# Tuning a minibinder against ZntR

The target is the HTH-type transcriptional regulator ZntR, from the Terrabacteria group.

Target sequence: MPTIKDISEMIGISAHAIRFYEKEGMVEIPRNARGFRQFDDVSIDRLKAIAHYRRVGMSLEDIRRILEEFHNHALSTELLEKTQTELEKQIAELQETHRYLIEKIKIHRHLAELEKQGLSDTERTDAYYDIRQKEKSSHC

Starting minibinder: MMSKEERARKIREVYRVLARISKKHPGEYPGQNMALVVLKASGYSGTASKEQLETALDVLRFLEYISEDEEDKREIRRAIRIARELIAD

The two are predicted to dock like this:
């Protein structure tokens, strides 16, 4: 009989997450006569499905809908496409943040090199503003 | 009803609570780290989608469930209320 720790390791989610999904009514896990969880094939398959959809960023509400209408592939497609669209927006936001970071690293690396060459505070300030003006033009 | 600046401030507050409590429970919930990254970025723009907020809400509800510190639970509940306000706006 697999324990919650055994299931946690098999599926790759924490035991806390398994208990939480049970508490939220996302999965029903049978209990034996002594009150211990009996992870049958149905409950294990359900937990695997929940974990899969959570990893792609689907809300618990949408996961519940997919699992309740498991044969409704049109619904599943609609909800997965909504999730894809949202993930693509998040990726675009992160890519913009990444581009900003790359430009800031470039600027500070250059200024640090000028500092090593003994340029004055005024000269480094002038170089900083020159770099900012070029960066502004490149983004247009 | 909510101004863009007020919305941004509330997103940052949800992020602050989520980040602080997540440090106590690292990697215990699928999507936890992604929610942190997304909300941090959204706190600057003031634009968090309903889906981004719902994902953060799911993580906050998990963190409330596993937290044993009553002050942490109160802070998480406050963040949950804010997230729901943002979703409803």
């Amino acid at each position: 009989m697999p324990t919650i720790k055994d299931i946690s390791e098999m599926i790759g989610i924490s035991a806390h997450a398994i208990r939480f999904y049970e508490k939220e009514g996302m999965v029903e896990i049978p209990r034996n006569a002594r009150g211990f969880r009996q992870f049958d094939d149905v409950s294990i398959d359900r937990l695997k499905a929940i974990a899969h959809y959570r990893r792609v960023g689907m809300s618990l509400e949408d996961i519940r809908r997919i699992l309740e209408e498991f044969h409704n592939h049109a619904l599943s497609t609609e909800l997965l496409e909504k999730t894809q669209t949202e993930l693509e927006k998040q990726i675009a936001e992160l890519q913009e943040t990444h581009r900003y970071l790359i430009e800031k690293i470039k600027i500070h690396r250059h200024l640090a090199e000028l500092e090593k060459q003994g340029l004055s505070d005024t000269e480094r300030t002038d170089a900083y503003y020159d770099i900012r003006q070029k960066e502004k033009s490149s983004h247009c | 009803m909510m101004s863009k600046e007020e919305r941004a401030r509330k997103i940052r507050e949800v992020y602050r609570v989520l980040a602080r409590i997540s440090k106590k429970h690292p990697g215990e919930y699928p999507g936890q780290n992604m929610a942190l990254v997304v909300l941090k970025a959204s706190g600057y723009s003031g634009t968090a989608s309903k889906e981004q907020l719902e994902t953060a809400l799911d993580v906050l509800r998990f963190l409330e469930y596993i937290s044993e510190d009553e002050e942490d639970k109160r802070e998480i509940r406050r963040a949950i209320r804010i997230a729901r306000e943002l979703i409803a706006d």

Every structure and every effect on binding described here comes from computation, and none from experiment.

## Helix 3 and the target's glutamates

The first variant is D58W+R61N, both in binder helix 3. D58 forms a salt bridge with target R54, and it lies against target L60 and hydrogen bonds to its backbone. R61 pairs with target E24. Carrying both changes, the complex is predicted to be less stable than the starting design, which remains the reference, meaning the best design so far. The variant cannot be placed reliably on the target, so its contacts are unknown. Removing both charged partners is a plausible cause, though neither change can be blamed individually.

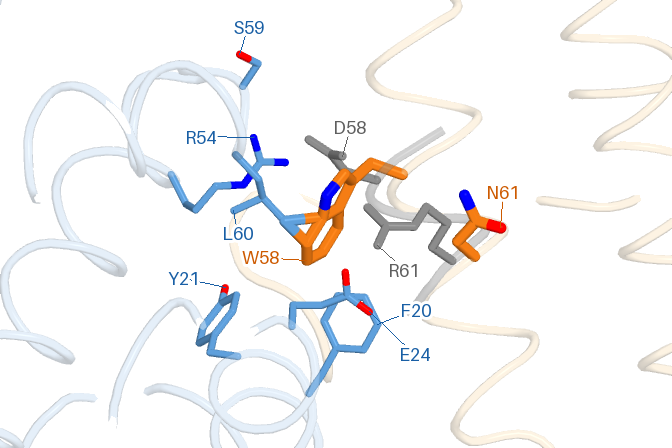
D58W+R61N near target E24, R54 and L60, with old side chains in gray, new ones in orange and target residues in blue. These views use one predicted model apiece and draw its polar contacts as dashes; some don't hold up in repeat predictions, and the text doesn't count them.

Next is E54K, also in helix 3, where the binder's glutamate sits close to the like charge of target E61. In the model this change seems to help, and it becomes part of the reference. K54 forms a salt bridge with target E61, so the likely gain is a repulsion turned into an attraction.

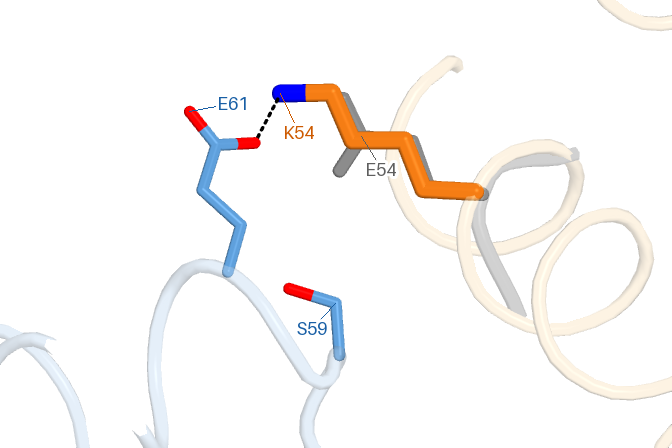
E54K beside target S59 and E61.

Q52S+K54R alters that lysine along with a nearby glutamine that rests against target Q90. Relative to the reference, predicted binding is essentially unchanged, and neither change is kept. S52 only grazes target E86 and Q90, while the new arginine brushes target S59 and makes no salt bridge. Keeping a positive charge near target E61 may be enough, although the paired change leaves that uncertain.

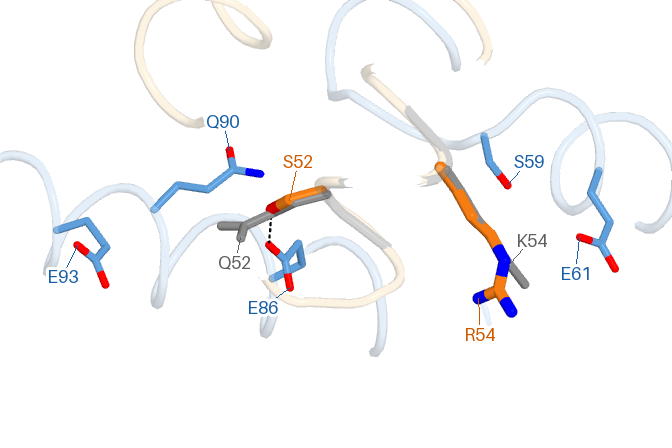
Q52S+K54R with target S59, E61, E86 and Q90.

## The target's F20 patch and the surface around G57

Y65W enlarges an aromatic residue farther along helix 3 that lies against target R19, F20 and K23. Swapped into the reference, it does not appreciably alter predicted binding, so it is set aside. Tryptophan covers the same residues and reaches target H16, and binder T55 now packs against target G57. The extra contact brings no clear benefit, perhaps because tyrosine already covers the useful surface.

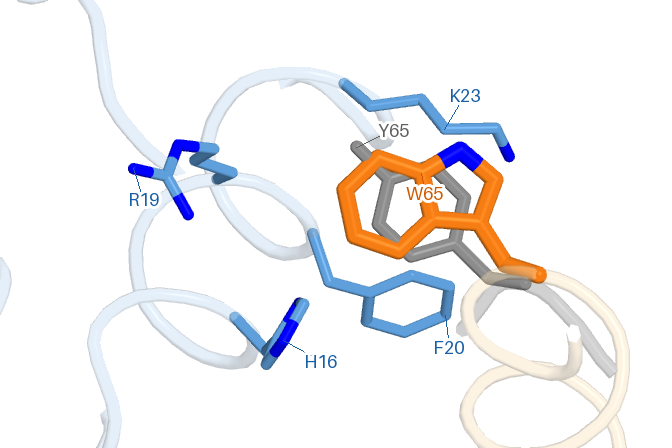
Y65W against target H16, R19, F20 and K23.

V38W+Y44F changes binder helix 2, where V38 touches target Q90 and Y44 has no consistent partner on the target. With this pair, the modelled complex appears about as stable as the reference, which stays as it is. W38 contacts target G57 and Q90, hydrogen bonding to the latter, while F44 remains unengaged. Binder E28, P30 and M34 also pick up packing against target S14, A51 and V56, respectively. The contacts do not explain why these additions yield no gain.

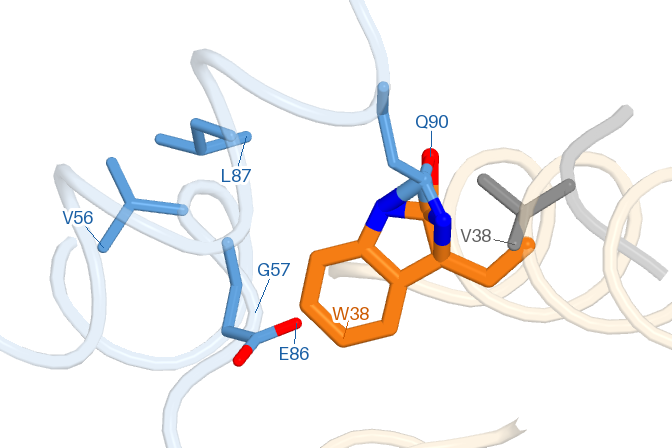
V38W near target V56, G57, L87 and Q90.

T55N+Y65W combines the tryptophan at the target's F20 patch with a change to a helix 3 threonine that hydrogen bonds to the backbone of target G57. The pair is predicted to help, and both are carried forward. N55 hydrogen bonds to target R54, and W65 covers target R19, F20 and K23, just as tyrosine does. Since Y65W alone makes little difference, the gain probably comes from N55 or from the combination.

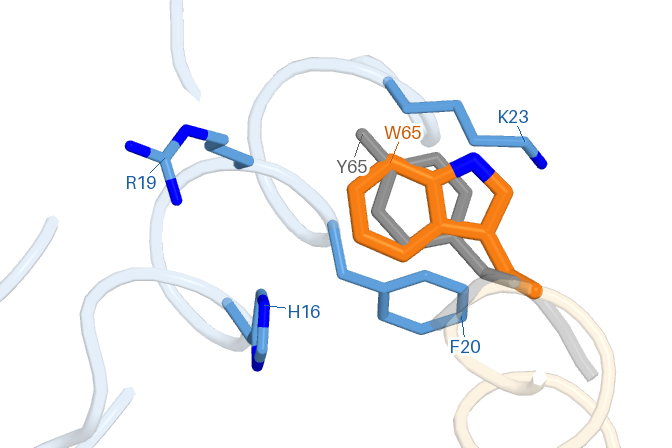
Y65W, from the T55N+Y65W variant, with target H16, R19, F20 and K23.

M34E+R61H replaces a helix 2 methionine lying against target V56 and Q90, plus the arginine that pairs with target E24. For this variant, computed binding deteriorates relative to the reference, and it is dropped. E34 finds no lasting contact, and H61 merely skims target F20. The lost nonpolar packing, the lost salt bridge or both could be responsible.

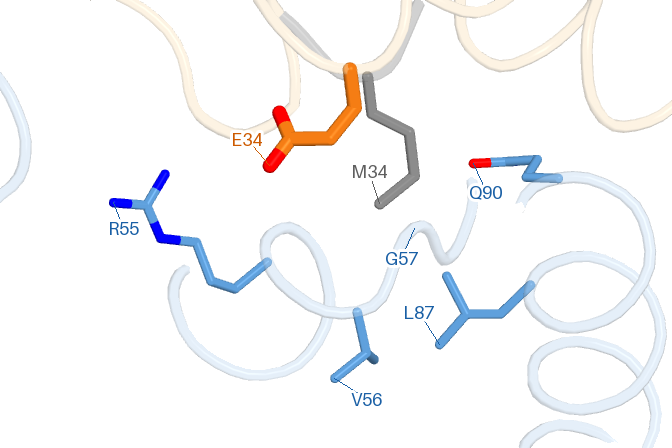
M34E near target R55, V56, G57 and Q90.

## Around target E86 and E61

In V37R+E51I, the helix 2 valine touches target L94, and the helix 3 glutamate lies against target K82 and E86. Introduced into the reference, the two changes boost predicted binding, and both are kept. R37 has no stable contact, while I51 touches the same residues as the glutamate. Binder M34 and N55 gain packing against target G57, as does binder D58 against target S59. Removing a negative charge beside target E86 could explain the gain, but this variant does not separate the changes.

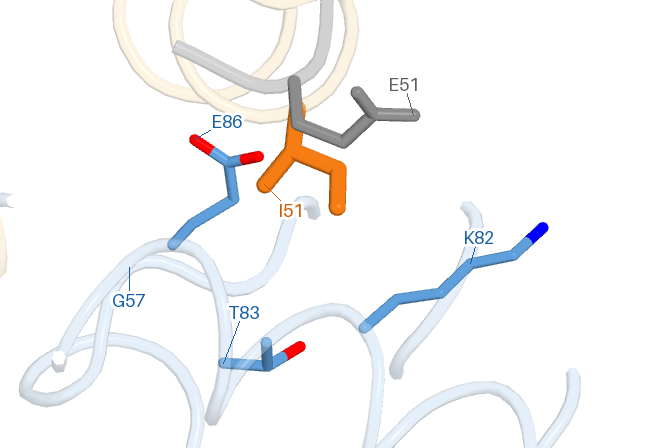
E51I beside target K82, T83 and E86.

S49E+K54E replaces a loop serine that hydrogen bonds to target E86 and the lysine that pairs with target E61. Carrying both glutamates, the complex is predicted to be about as stable as the reference, so they are not adopted. E49 forms a salt bridge with target K89, whereas E54 sits near the like charges of target E61 and D62. Binder Y29 loses its packing against target R54, and binder M34 leaves target G57. The new salt bridge may offset the cost of restoring glutamate at binder position 54.

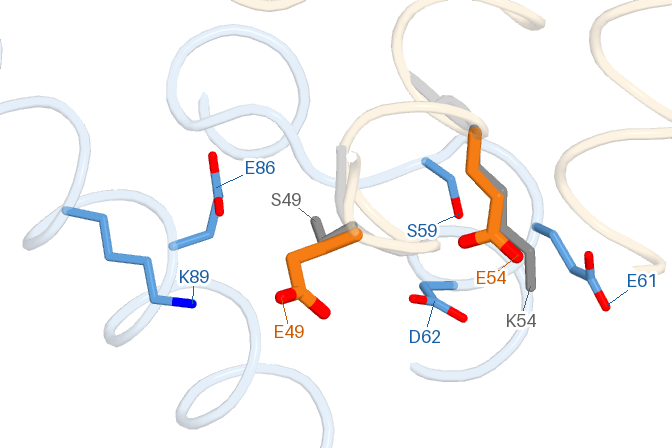
S49E+K54E with target E61, D62, E86 and K89.

Q52S now comes alone, at a glutamine that in this reference makes only glancing contact with target E86. The change seems to do almost nothing to predicted binding, and Q52 stays. S52 hydrogen bonds to target E86, but binder I51 loses its packing against that residue, possibly an even trade.

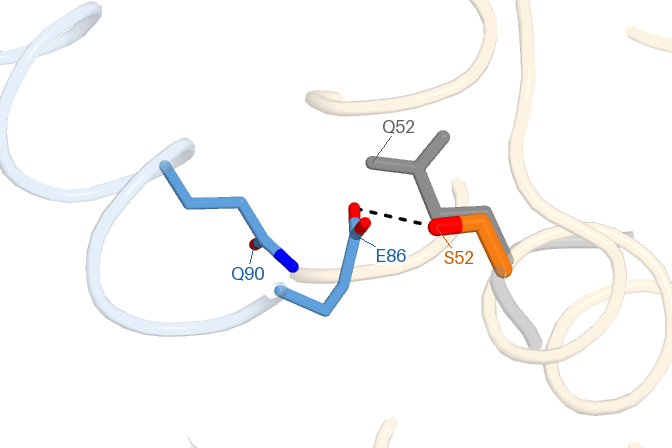
Q52S next to target E86 and Q90.

## Along binder helix 3

W65T puts a small, branched side chain where tryptophan spans target R19, F20 and K23. Compared with the reference, modelled binding weakens, so W65 is retained. Threonine reaches only target F20, which binder R61 now touches too. A broad ring probably matters because it can cover both the phenyl ring of F20 and the long side chains flanking it.

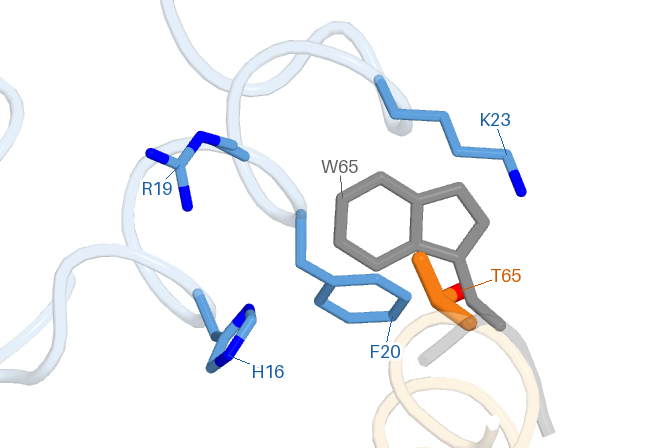
W65T facing target H16, R19, F20 and K23.

K54I places a nonpolar residue where lysine forms its salt bridge with target E61. Swapped into the reference, it impairs predicted binding and is discarded. I54 hardly reaches target S59. Binder N55 gains a hydrogen bond to the backbone of target G57, but binder Y29, M34 and D58 lose packing against target R54, G57 and S59, respectively. This fits a preference for positive charge beside this acidic part of the target.

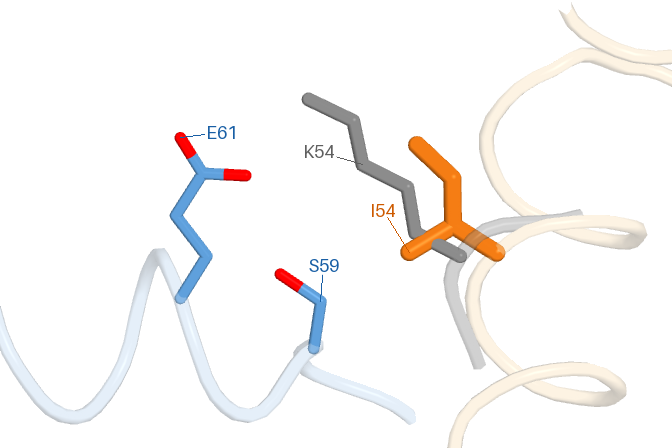
K54I beside target S59 and E61.

## The loop at binder positions 28 to 30 and its helix 3 neighbours

Y29E changes a loop tyrosine that lies against target A17, F20, Y21 and R54. With glutamate here, the modelled complex appears far more stable than the reference, and this variant takes its place. E29 hydrogen bonds to target Y21 and forms a salt bridge with target R54. A carboxylate that satisfies both a hydroxyl and a positive charge probably suits this site better than an aromatic ring does.

Other contacts shift as well. Binder E28 gains packing against target S14, and binder R37 a hydrogen bond to target Q90. Binder P30 reaches target R55 but loses its backbone hydrogen bond to target R54, and binder M34 lets go of target G57 and Q90.

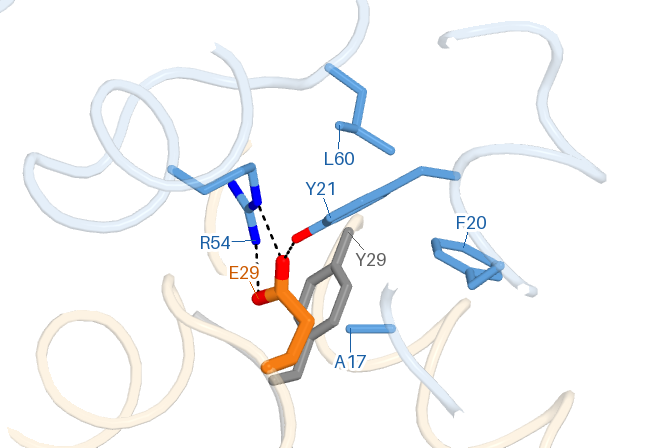
Y29E among target A17, F20, Y21 and R54.

Next is E28N+F62Q. In the loop, E28 rests against target S14, makes a backbone hydrogen bond with it, and also hydrogen bonds to target H16. In helix 3, F62 covers target H16, A17 and F20. The pair is predicted to hurt badly and is rejected. N28 keeps the backbone bond and adds another hydrogen bond to S14, but loses H16, while Q62 touches only F20. Stripping contacts from target H16 and A17 is a likely cause, with each change's share unresolved.

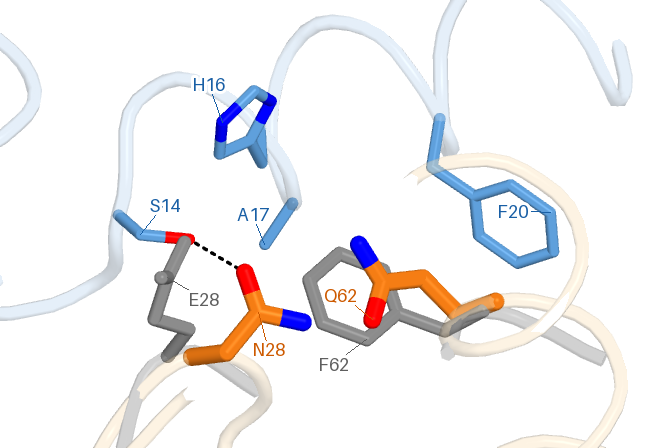
E28N+F62Q with target S14, H16, A17 and F20.

W65Y restores the original tyrosine where tryptophan lies across target R19, F20 and K23. Relative to the reference, computed binding holds about steady, and W65 stays. Tyrosine touches the same residues. Given the threonine result, the site appears to favor a large ring without caring much which of these two it gets.

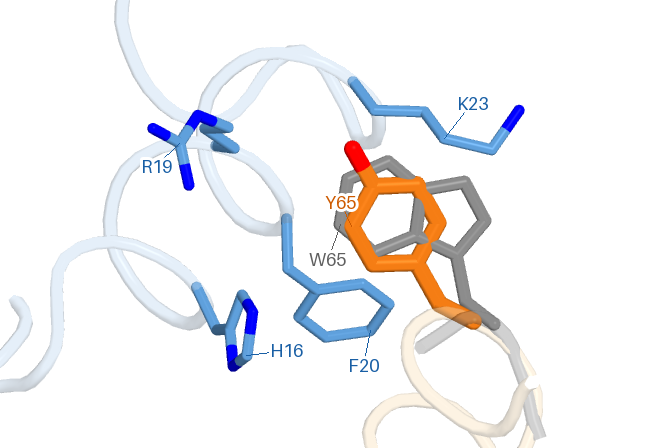
W65Y against target H16, R19, F20 and K23.

E29D+N55T changes two partners of target R54. E29 bridges to it and hydrogen bonds to target Y21, while N55 hydrogen bonds to it and touches target G57. Placed in the reference, the pair reduces predicted binding and is not kept. D29 retains both of the glutamate's interactions. T55 leaves R54, hydrogen bonding to the backbone of target G57 and S59 and packing against target G57 and M58.

Elsewhere, binder E28 gains a hydrogen bond to target S14 and binder D58 a salt bridge with target R54, while binder M34 loses target V56. The shorter reach of aspartate or the missing asparagine bond could be the cost, but the contacts do not settle it.

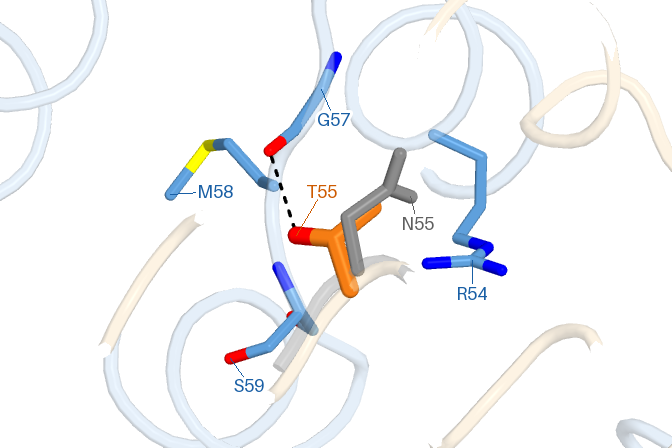
N55T near target R54, G57, M58 and S59.

## The contacts at target H16, E86 and Q90

Q52H+F62V replaces a glutamine that now touches and hydrogen bonds to target E86, and the phenylalanine over target H16, A17 and F20. Carrying these changes, the complex is predicted to be less stable, so the reference stands. H52 preserves the glutamine's contacts, whereas V62 reaches only F20. Binder E28 adds a hydrogen bond to target S14, binder N55 a backbone hydrogen bond to target R54, and binder R61 packing against target F20. Losing the phenyl ring is the likelier cause, though it is not isolated here.

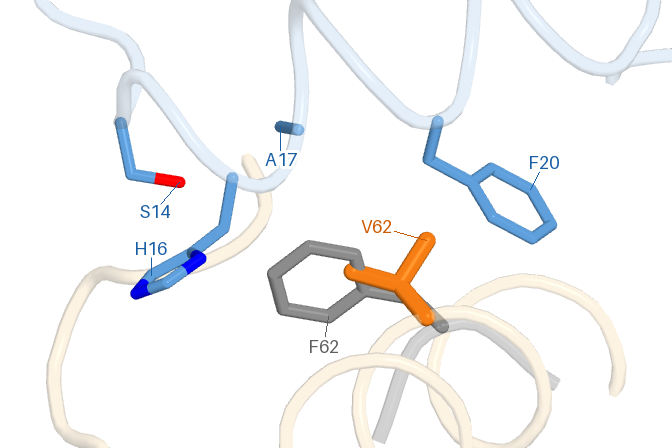
F62V facing target S14, H16, A17 and F20.

I51S shrinks the helix 3 isoleucine that rests against target K82 and E86. In the model it seems to make little difference, and I51 is retained. S51 hydrogen bonds to target E86 as binder Q52 loses its own bond there. Binder M34 and R37 gain packing against target G57 and L94, respectively, and binder D58 bridges to target R54. Since serine does about as well as isoleucine, avoiding a negative charge may matter more here than being nonpolar.

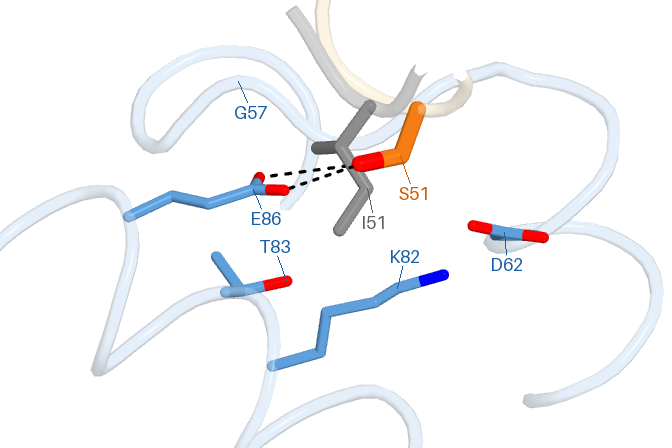
I51S beside target K82, T83 and E86.

R37V returns valine to helix 2, where the arginine now touches and hydrogen bonds to target Q90. Predicted binding stays about level with the reference, which keeps R37. V37 makes no persistent contact, so the bond to Q90 appears dispensable. This also suggests that E51I supplies the earlier gain from V37R+E51I, although the background has since changed.

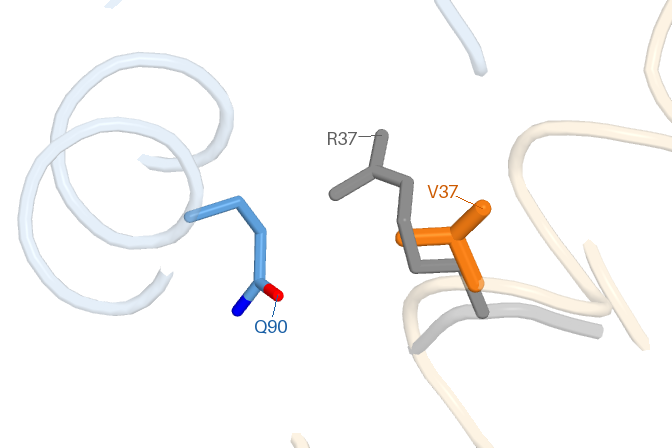
R37V next to target Q90.

## The whole interface

The best design overall carries Y29E+V37R+E51I+E54K+T55N+Y65W. Its predicted binding is far better than that of the starting design, and its interface is modelled with confidence.

Final sequence: MMSKEERARKIREVYRVLARISKKHPGEEPGQNMALRVLKASGYSGTASKIQLKNALDVLRFLEWISEDEEDKREIRRAIRIARELIAD

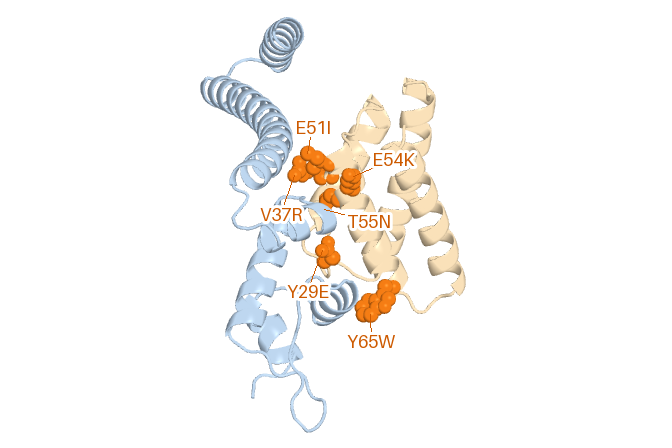
The final complex, with the target in pale blue, the binder in pale orange and the side chains that differ from the start as orange spheres.

The predictions favor a binder that complements the target's local charges. The clearest cases are glutamate at binder position 29, engaging target Y21 and R54, and a positive side chain at binder position 54, near target E61. Asparagine at binder position 55, another partner for target R54, also looks favorable, though that evidence comes from paired changes.

They also favor aromatic cover on the target helix bearing H16, A17, R19, F20 and K23. That means tryptophan or tyrosine at binder position 65 and, judging from paired changes, phenylalanine at 62. Binder E28, M34, D58 and R61 are sensible to retain, because every variant replacing them fares worse, although none is tested alone. Binder positions 37, 38 and 52 tolerate the alternatives tried, and 51 accepts isoleucine or serine.

What the predictions discourage is shrinking the aromatics at binder positions 62 and 65, placing a nonpolar residue or an uncompensated acid at position 54, and probably leaving an acid at position 51 beside target E86.